# Tuning a nanobody against a PAS domain-containing protein

The target is a PAS domain-containing protein from Bilateria: MPRLRCRRKFVIANARVENCAIIFCNDGFCHMCGYSRAEIMQKPCTCNFLYGPDTKRLAIAQMAQALLGSEERKVEINLYRKDEMAPCQFMFGKNIGLT

The starting nanobody, numbered sequentially like the target, is: QVQLQESGGGLVQAGGSLRLSCATSTHLSSSYAMAWFRQAPGKEREFVAVLFLSDGSTDYANSVKNRFTISRDNAKNTVYLQMNSLKPEDTAVYYCAAFRGSAGGIIPVGIANWGQGTQVTVSS

The predicted pose of the binder on its target:
């Protein structure tokens, strides 16, 4: 049986650059969204490549504020796996991922 | 604002070992994570390892797995990177960073607190 990987799904972004570019994403995040690490690197930390028709503008704004602000908040946001037509709802805050 | 100071770099032959230290100016709560990145000349800064203070979990770049270990001294404001079986490809300036992280996959942002870096040079 393969060794269980860390269950965390995360990116690390550089807040010192204008677009807050992603400088790392782990295997868990890649598997969750269906994109390769190469496709994710240097994208904005808001992960706009995950947006789709049911991704609400207010949720995007709240997620960006939570990512770039000093306060932690919970945000429900509909995001899309690569090549998926149906959204997956994410809970942004303490845990970000498929529920 | 957390201040970070790396130390422990130097010149070492391939196959050797070094331990890097990252001291923080204040005690970091369990809501933080500590990471090591490295930058070779002409390359972008790349991830090496991360330690989440909330539960002690870690993750590593594939290129350093089983050779590098990130750890924390519970009695000190210091995170370590033990580097074993060093290769010339590990030659870089190593930076530590602190950022707010959480258990369970939050997208952390705000790596605004880089140290000045410590040079590691691995000769063949």
């Amino acid at each position: 049986m393969p060794r269980l990987r860390c269950r965390r799904k995360f990116v690390i972004a550089n807040a010192r650059v204008e677009n807050c570019a992603i400088i790392f994403c782990n295997d868990g995040f890649c598997h969750m969204c269906g994109y390769s690490r190469a496709e994710i690197m240097q994208k904005p930390c808001t992960c706009n490549f995950l947006y789709g028709p049911d991704t609400k503008r207010l949720a995007i704004a709240q997620m960006a504020q939570a990512l770039l602000g000093s306060e932690e908040r919970k945000v429900e946001i509909n995001l899309y796996r690569k090549d998926e037509m149906a959204p997956c709802q994410f809970m942004f805050g303490k845990n970000i991922g498929l529920t | 604002q957390v201040q970070l100071q790396e130390s422990g770099g130097g010149l070492v032959q391939a196959g050797g070992s070094l331990r890097l230290s990252c001291a923080t100016s204040t005690h970091l709560s369990s809501s933080y994570a500590m990471a090591w990145f490295r930058q070779a000349p002409g390359k972008e800064r790349e991830f090496v390892a991360v330690l989440f203070l909330s539960d002690g979990s870690t993750d590593y770049a594939n290129s350093v797995k089983n050779r590098f270990t990130i750890s924390r001294d519970n009695a000190k404001n210091t995170v370590y990177l033990q580097m074993n079986s060093l290769k010339p490809e590990d030659t870089a300036v190593y930076y530590c960073a602190a950022f707010r992280g959480s258990a369970g996959g939050i997208i952390p942002v705000g790596i605004a607190n880089w140290g000045q870096g410590t040079q590691v040079t691995v000769s063949s």

All structures here are computed, so read every effect on binding as a prediction rather than a measurement.

## 1. S102→D

S102, in the nanobody's CDR3, makes a backbone hydrogen bond to target R8. Aspartate here is predicted to be harmless, and the parent sequence stays. The binder repositions, leaving D102 only grazing target R8 and N95. New CDR3 contacts with target M32, F90 and M91 may offset the losses.

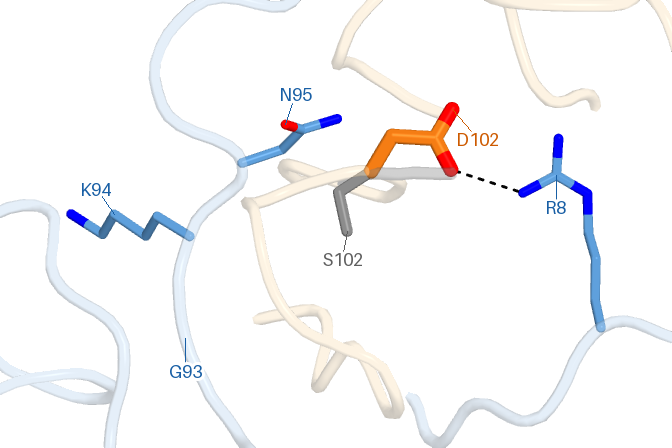
S102→D near target R8 and N95, with the old side chain gray, the new one orange and target residues blue. The close-ups each come from a single predicted structure, whose polar contacts are dashed; the discussion ignores those that don't recur across predictions.

## 2. D59→R

D59, in CDR2, only brushes target F10 and N26. Arginine is predicted to diminish binding sharply and is dropped. No reliable complex emerges, so contacts cannot explain why. One possibility is that added positive charge suits the target's nearby arginine-rich N-terminus poorly.

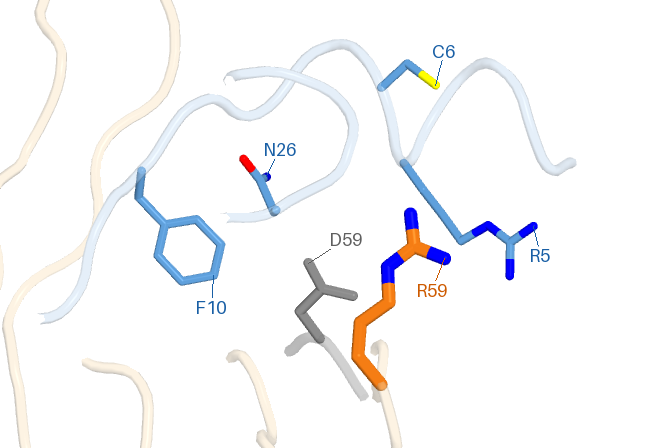
D59→R with target R5, C6, F10 and N26.

## 3. S54→N

CDR2's S54 hydrogen-bonds to target R8. The substitution is predicted to leave binding about the same and is not kept. Despite some movement of the binder, asparagine preserves the bond, suggesting that either small polar side chain can serve.

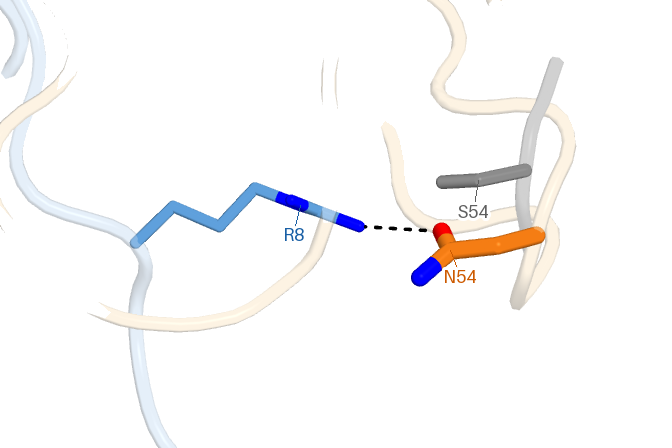
S54→N beside target R8.

## 4. P108→I

P108, in CDR3, rests against target V11. Isoleucine is predicted to boost binding, and this design becomes the parent sequence.

In an adjusted pose, I108 reaches target C45, L67 and F92, while the nanobody's I107 gains backbone pairing with target K9. Isoleucine probably fills this hydrophobic pocket better. Unlike proline, it also has a backbone NH, which could help CDR3 pair with the target's strands.

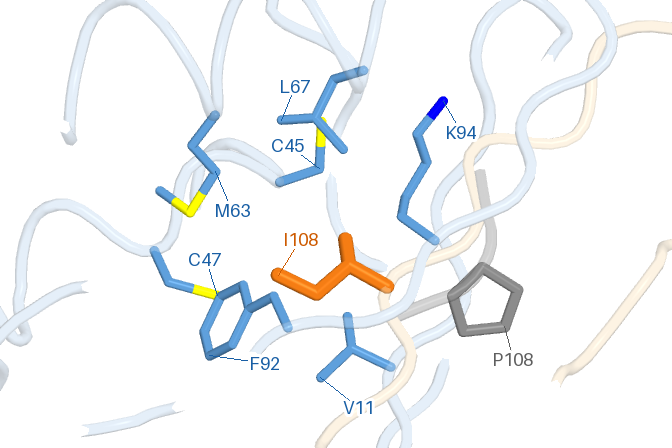
P108→I among target V11, C45, L67 and F92.

## 5. F52→W/G105→I/I111→E/A112→P

CDR2's F52 lies against target R8 and F10. In CDR3, G105 skims target K9 and M91, I111 covers I12 and pairs with the A13 and A15 backbone, and A112 touches L98 and hydrogen-bonds to R16. The combination is predicted to be harmful and is discarded.

The binder shifts, with W52 keeping the same partners and I105 gaining target F29, M32 and F90. However, E111 trades its contacts for target R16, and P112 loses its hydrogen bond. Those losses may outweigh the gains, though no substitution is isolated.

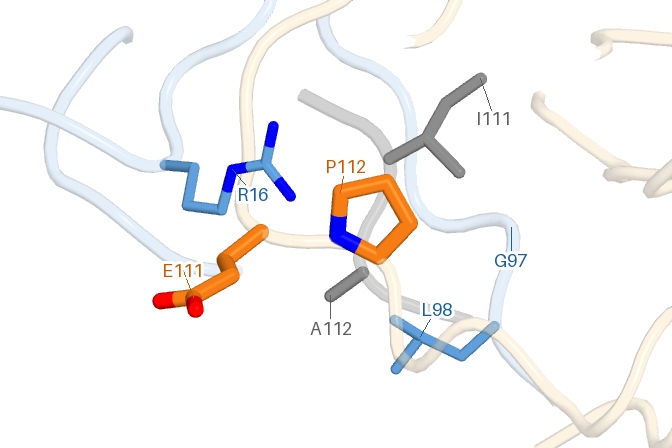
I111→E/A112→P near target R16, G97 and L98, with the old binder overlaid on the new pose.

## 6. A112→M

A112 touches target L98 and makes a backbone hydrogen bond to R16. Methionine is predicted to be harmless, and the parent sequence is retained. M112 leans on target A15 and R16 instead, apparently an even exchange.

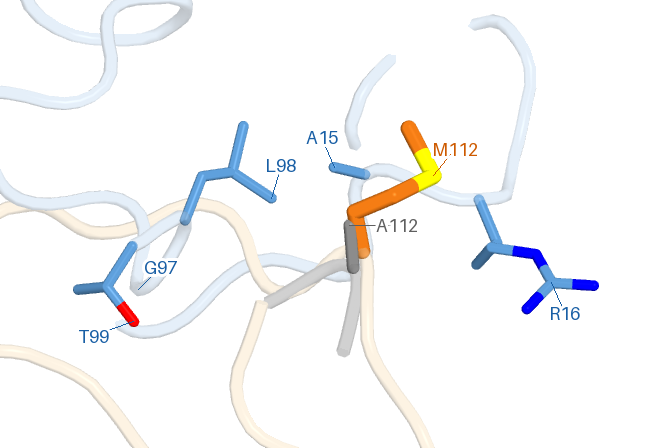
A112→M with target A15, R16 and L98.

## 7. I106→G

CDR3's I106 nestles among target K9, F29, M32, F90 and F92, pairing with the backbone of M91 and G93. Glycine is predicted to make little difference and is not adopted.

G106 keeps just a faint contact with target K9. As the binder resettles, its I107 picks up target F92 and its F47 regains I12. This may compensate, but the contacts do not fully explain the tolerance.

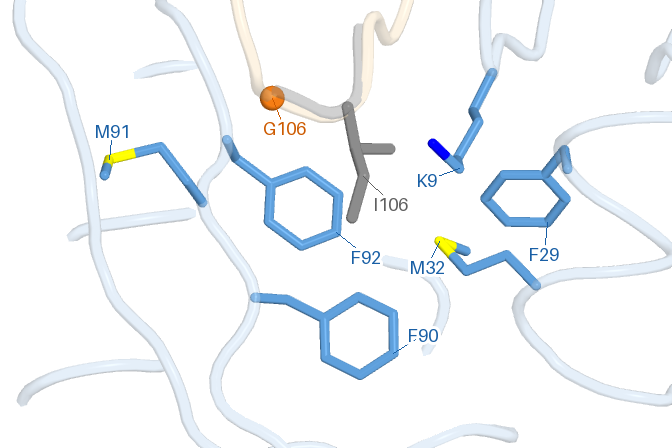
I106→G amid target K9, F29, M32, F90 and F92.

## 8. G110→R

G110, in CDR3, sits loosely near target A13, A15, C20, N95 and G97. Arginine is predicted to be helpful and joins the parent sequence.

R110 lies along target A15 and C20, hydrogen-bonds to the L67 backbone, and pairs its own backbone with N95 and G97. Framework residues V2 and L4 also engage the target's tail. A long side chain with a polar tip probably fills space that glycine leaves empty.

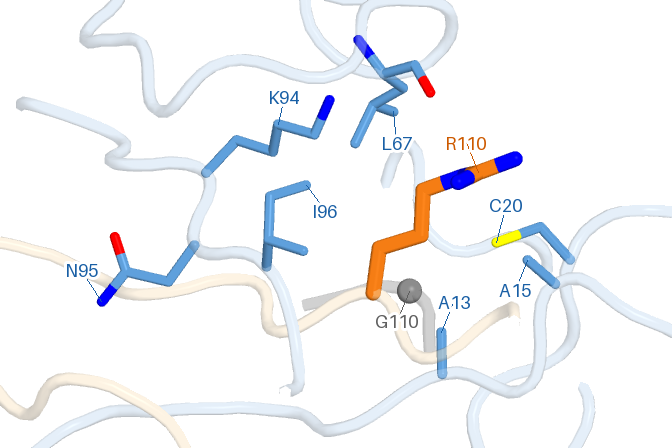
G110→R with target A15, C20, L67 and N95.

## 9. A112→G

A112 now has only a glancing contact with target A15 and R16. Predicted binding is essentially unchanged with glycine, so alanine stays. G112 recovers the backbone hydrogen bond to target R16. Together with the methionine result, this suggests that side-chain size matters little here.

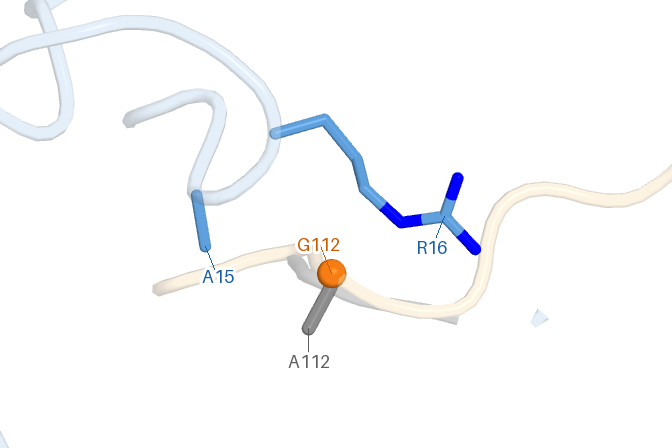
A112→G beside target A15 and R16.

## 10. S31→N/F52→Y/I107→H/R110→Q

CDR1's S31 has no consistent partner, and F52 meets target R8 and F10. I107 pairs with the backbone of target K9 and V11 and touches G93 and N95, while R110 bonds to target L67, N95 and G97. Together, the substitutions are predicted to boost binding, and all are carried forward.

N31 remains unengaged, and Y52 keeps the same partners. H107 retains its pairing and adds a hydrogen bond to target N95. Q110 preserves arginine's hydrogen bonds and nestles against target C20 and L67, while I108 gains target M63. A closer CDR3 fit is plausible, but no single substitution can claim the credit.

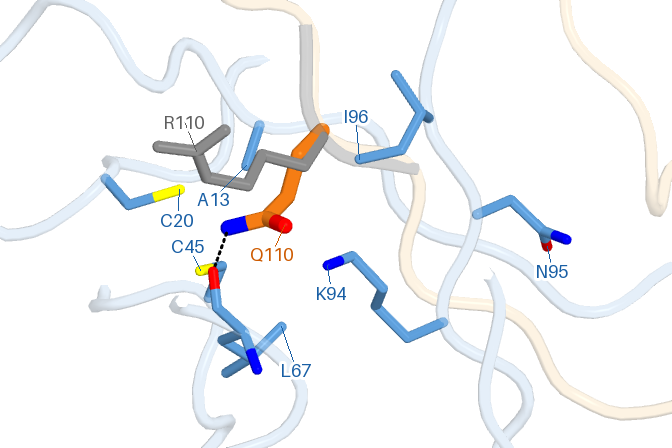
R110→Q with target C20, L67 and N95.

## 11. A98→G/F99→Y/S102→K/N113→T

In CDR3, A98 touches and pairs with target L98, and F99 covers target F10 and I12. S102 and N113 make backbone hydrogen bonds to target R8 and T99, respectively. This design is predicted to diminish binding and is set aside.

Y99 holds the same contacts, but G98 keeps only its backbone pairing, and K102 and T113 lose their hydrogen bonds. The nanobody's L4 also releases target L98 and T99. A looser hold on that tail may contribute.

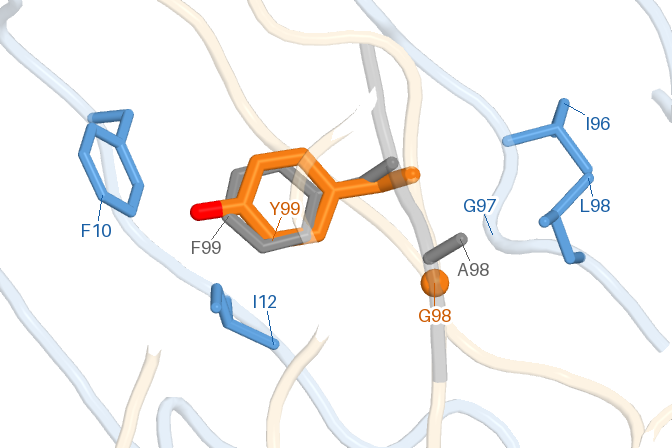
F99→Y/A98→G with target F10, I12 and L98.

## 12. F99→M/A103→Q/I106→D/I108→L

Within CDR3, F99 meets target F10 and I12, and A103 has no lasting contact. I106 sits against the target patch around F29 and F90, and I108 fills the pocket by L67 and F92. The set is predicted to be very harmful and is not kept.

No dependable complex is modeled, leaving the cause unresolved. Aspartate is a plausible suspect, since burying a charge among hydrophobic residues can cost more than simply removing a side chain.

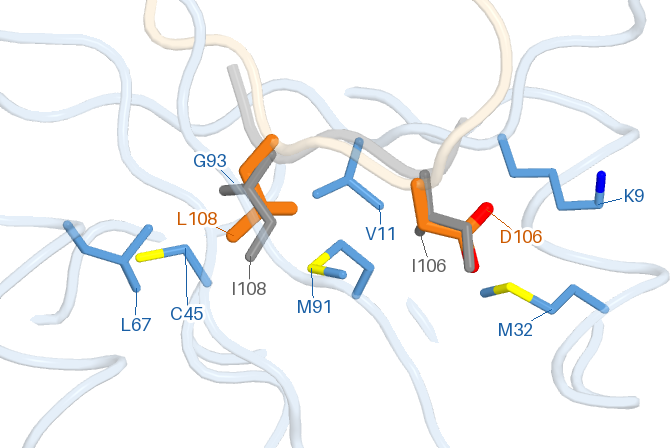
I108→L/I106→D with target K9, V11, M32 and L67.

## 13. S54→K/S102→T/A103→I/V109→I

S54 and S102 hydrogen-bond to target R8, while A103 is unengaged. CDR3's V109 touches target I12 and pairs with V11 and A13. The predicted net effect is neutral, so the parent sequence stands.

K54 and T102 give up the hydrogen bonds, but T102 settles against target R8 and F10, and I103 reaches target L4. I109 keeps its pairing and adds target F10. Extra packing may balance the lost polar contacts.

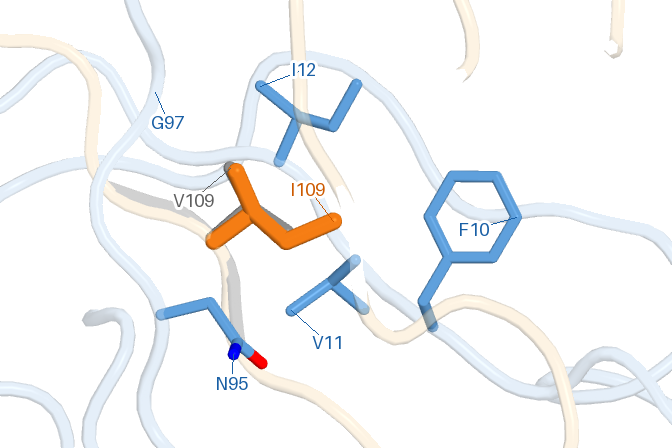
V109→I with target F10, V11 and I12.

## 14. I108→P

I108 contacts target V11, C45, M63, L67 and F92, and pairs with the backbone of G93 and N95. Restoring proline is predicted to diminish binding severely, so isoleucine remains.

No credible complex is found, even though the starting nanobody accommodates proline. The interface has probably come to depend on isoleucine's reach and backbone NH.

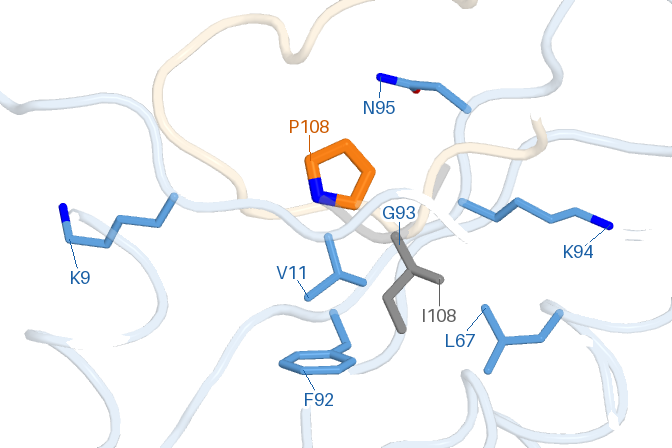
I108→P with target V11, L67, F92, G93 and N95.

## 15. S54→D/I108→Y/V109→T/A112→P

S54 bonds to target R8, I108 occupies the pocket by target L67, V109 touches target I12, and A112 skirts target A15 and R16. This combination is predicted to be strongly harmful and is discarded.

The contacts offer little explanation. D54 forms a salt bridge with target R8, Y108 hydrogen-bonds to the C45 backbone, T109 keeps its pairing, and P112 meets target I96. However, Y108 misses target M63, H107 loses its bond to target N95, and the nanobody's D59 approaches the like-charged target D27. Tyrosine may be too bulky, but it is not tested alone.

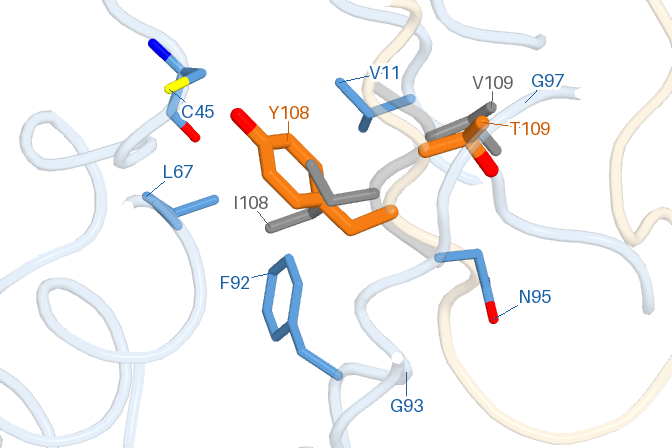
I108→Y/V109→T with target V11, C45, L67, F92 and N95.

## 16. F99→W

F99 sits against target F10 and I12. Tryptophan is predicted to diminish binding, and phenylalanine is retained. W99 touches the same residues, so the contacts do not reveal why. Its larger ring may fit less comfortably.

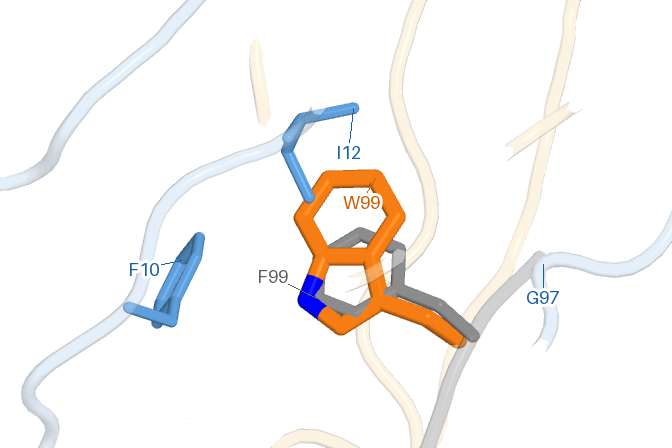
F99→W with target F10, I12 and G97.

## What this target wants

Design 10 is the best overall, carrying S31→N/F52→Y/I107→H/P108→I/G110→Q. It is predicted to bind far better than the starting nanobody, with a confidently modeled interface.

Its sequence is: QVQLQESGGGLVQAGGSLRLSCATSTHLSSNYAMAWFRQAPGKEREFVAVLYLSDGSTDYANSVKNRFTISRDNAKNTVYLQMNSLKPEDTAVYYCAAFRGSAGGIHIVQIANWGQGTQVTVSS

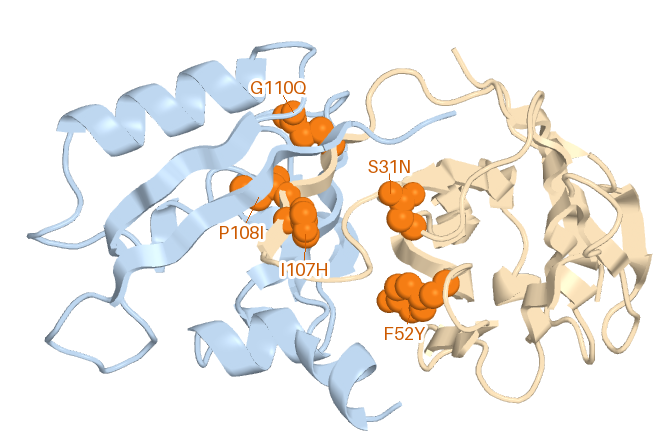
The final complex, with the target pale blue, the binder pale orange and side chains that differ from the start as orange spheres.

The predictions favor a CDR3 whose positions 106–111 pair with two stretches of target backbone, K9–A15 and G93–G97. The clearest side-chain preference is isoleucine at 108, in the pocket lined by target V11, C45, M63, L67 and F92. Position 110 suits a long polar residue, arginine or glutamine, that reaches the target's L67 backbone. H107, bonded to target N95, is supported only as part of a combination.

Around that core, the best model places F99 over target F10 and I12, and framework F37, F47 and W114 against target I12, I23 and F24. CDR2 surrounds target R8 with aromatic Y52, polar S54 and S57, and acidic D55, while the nanobody's L4, A98 and N113 hold the target's tail.

Positions 54, 102 and 112 allow some variety, and 106 tolerates glycine in an earlier parent sequence. The predictions argue against proline at 108, arginine at 59 and tryptophan at 99. More tentatively, since the evidence comes from combinations, they discourage acidic residues at 106 and 111, tyrosine at 108 and proline at 112.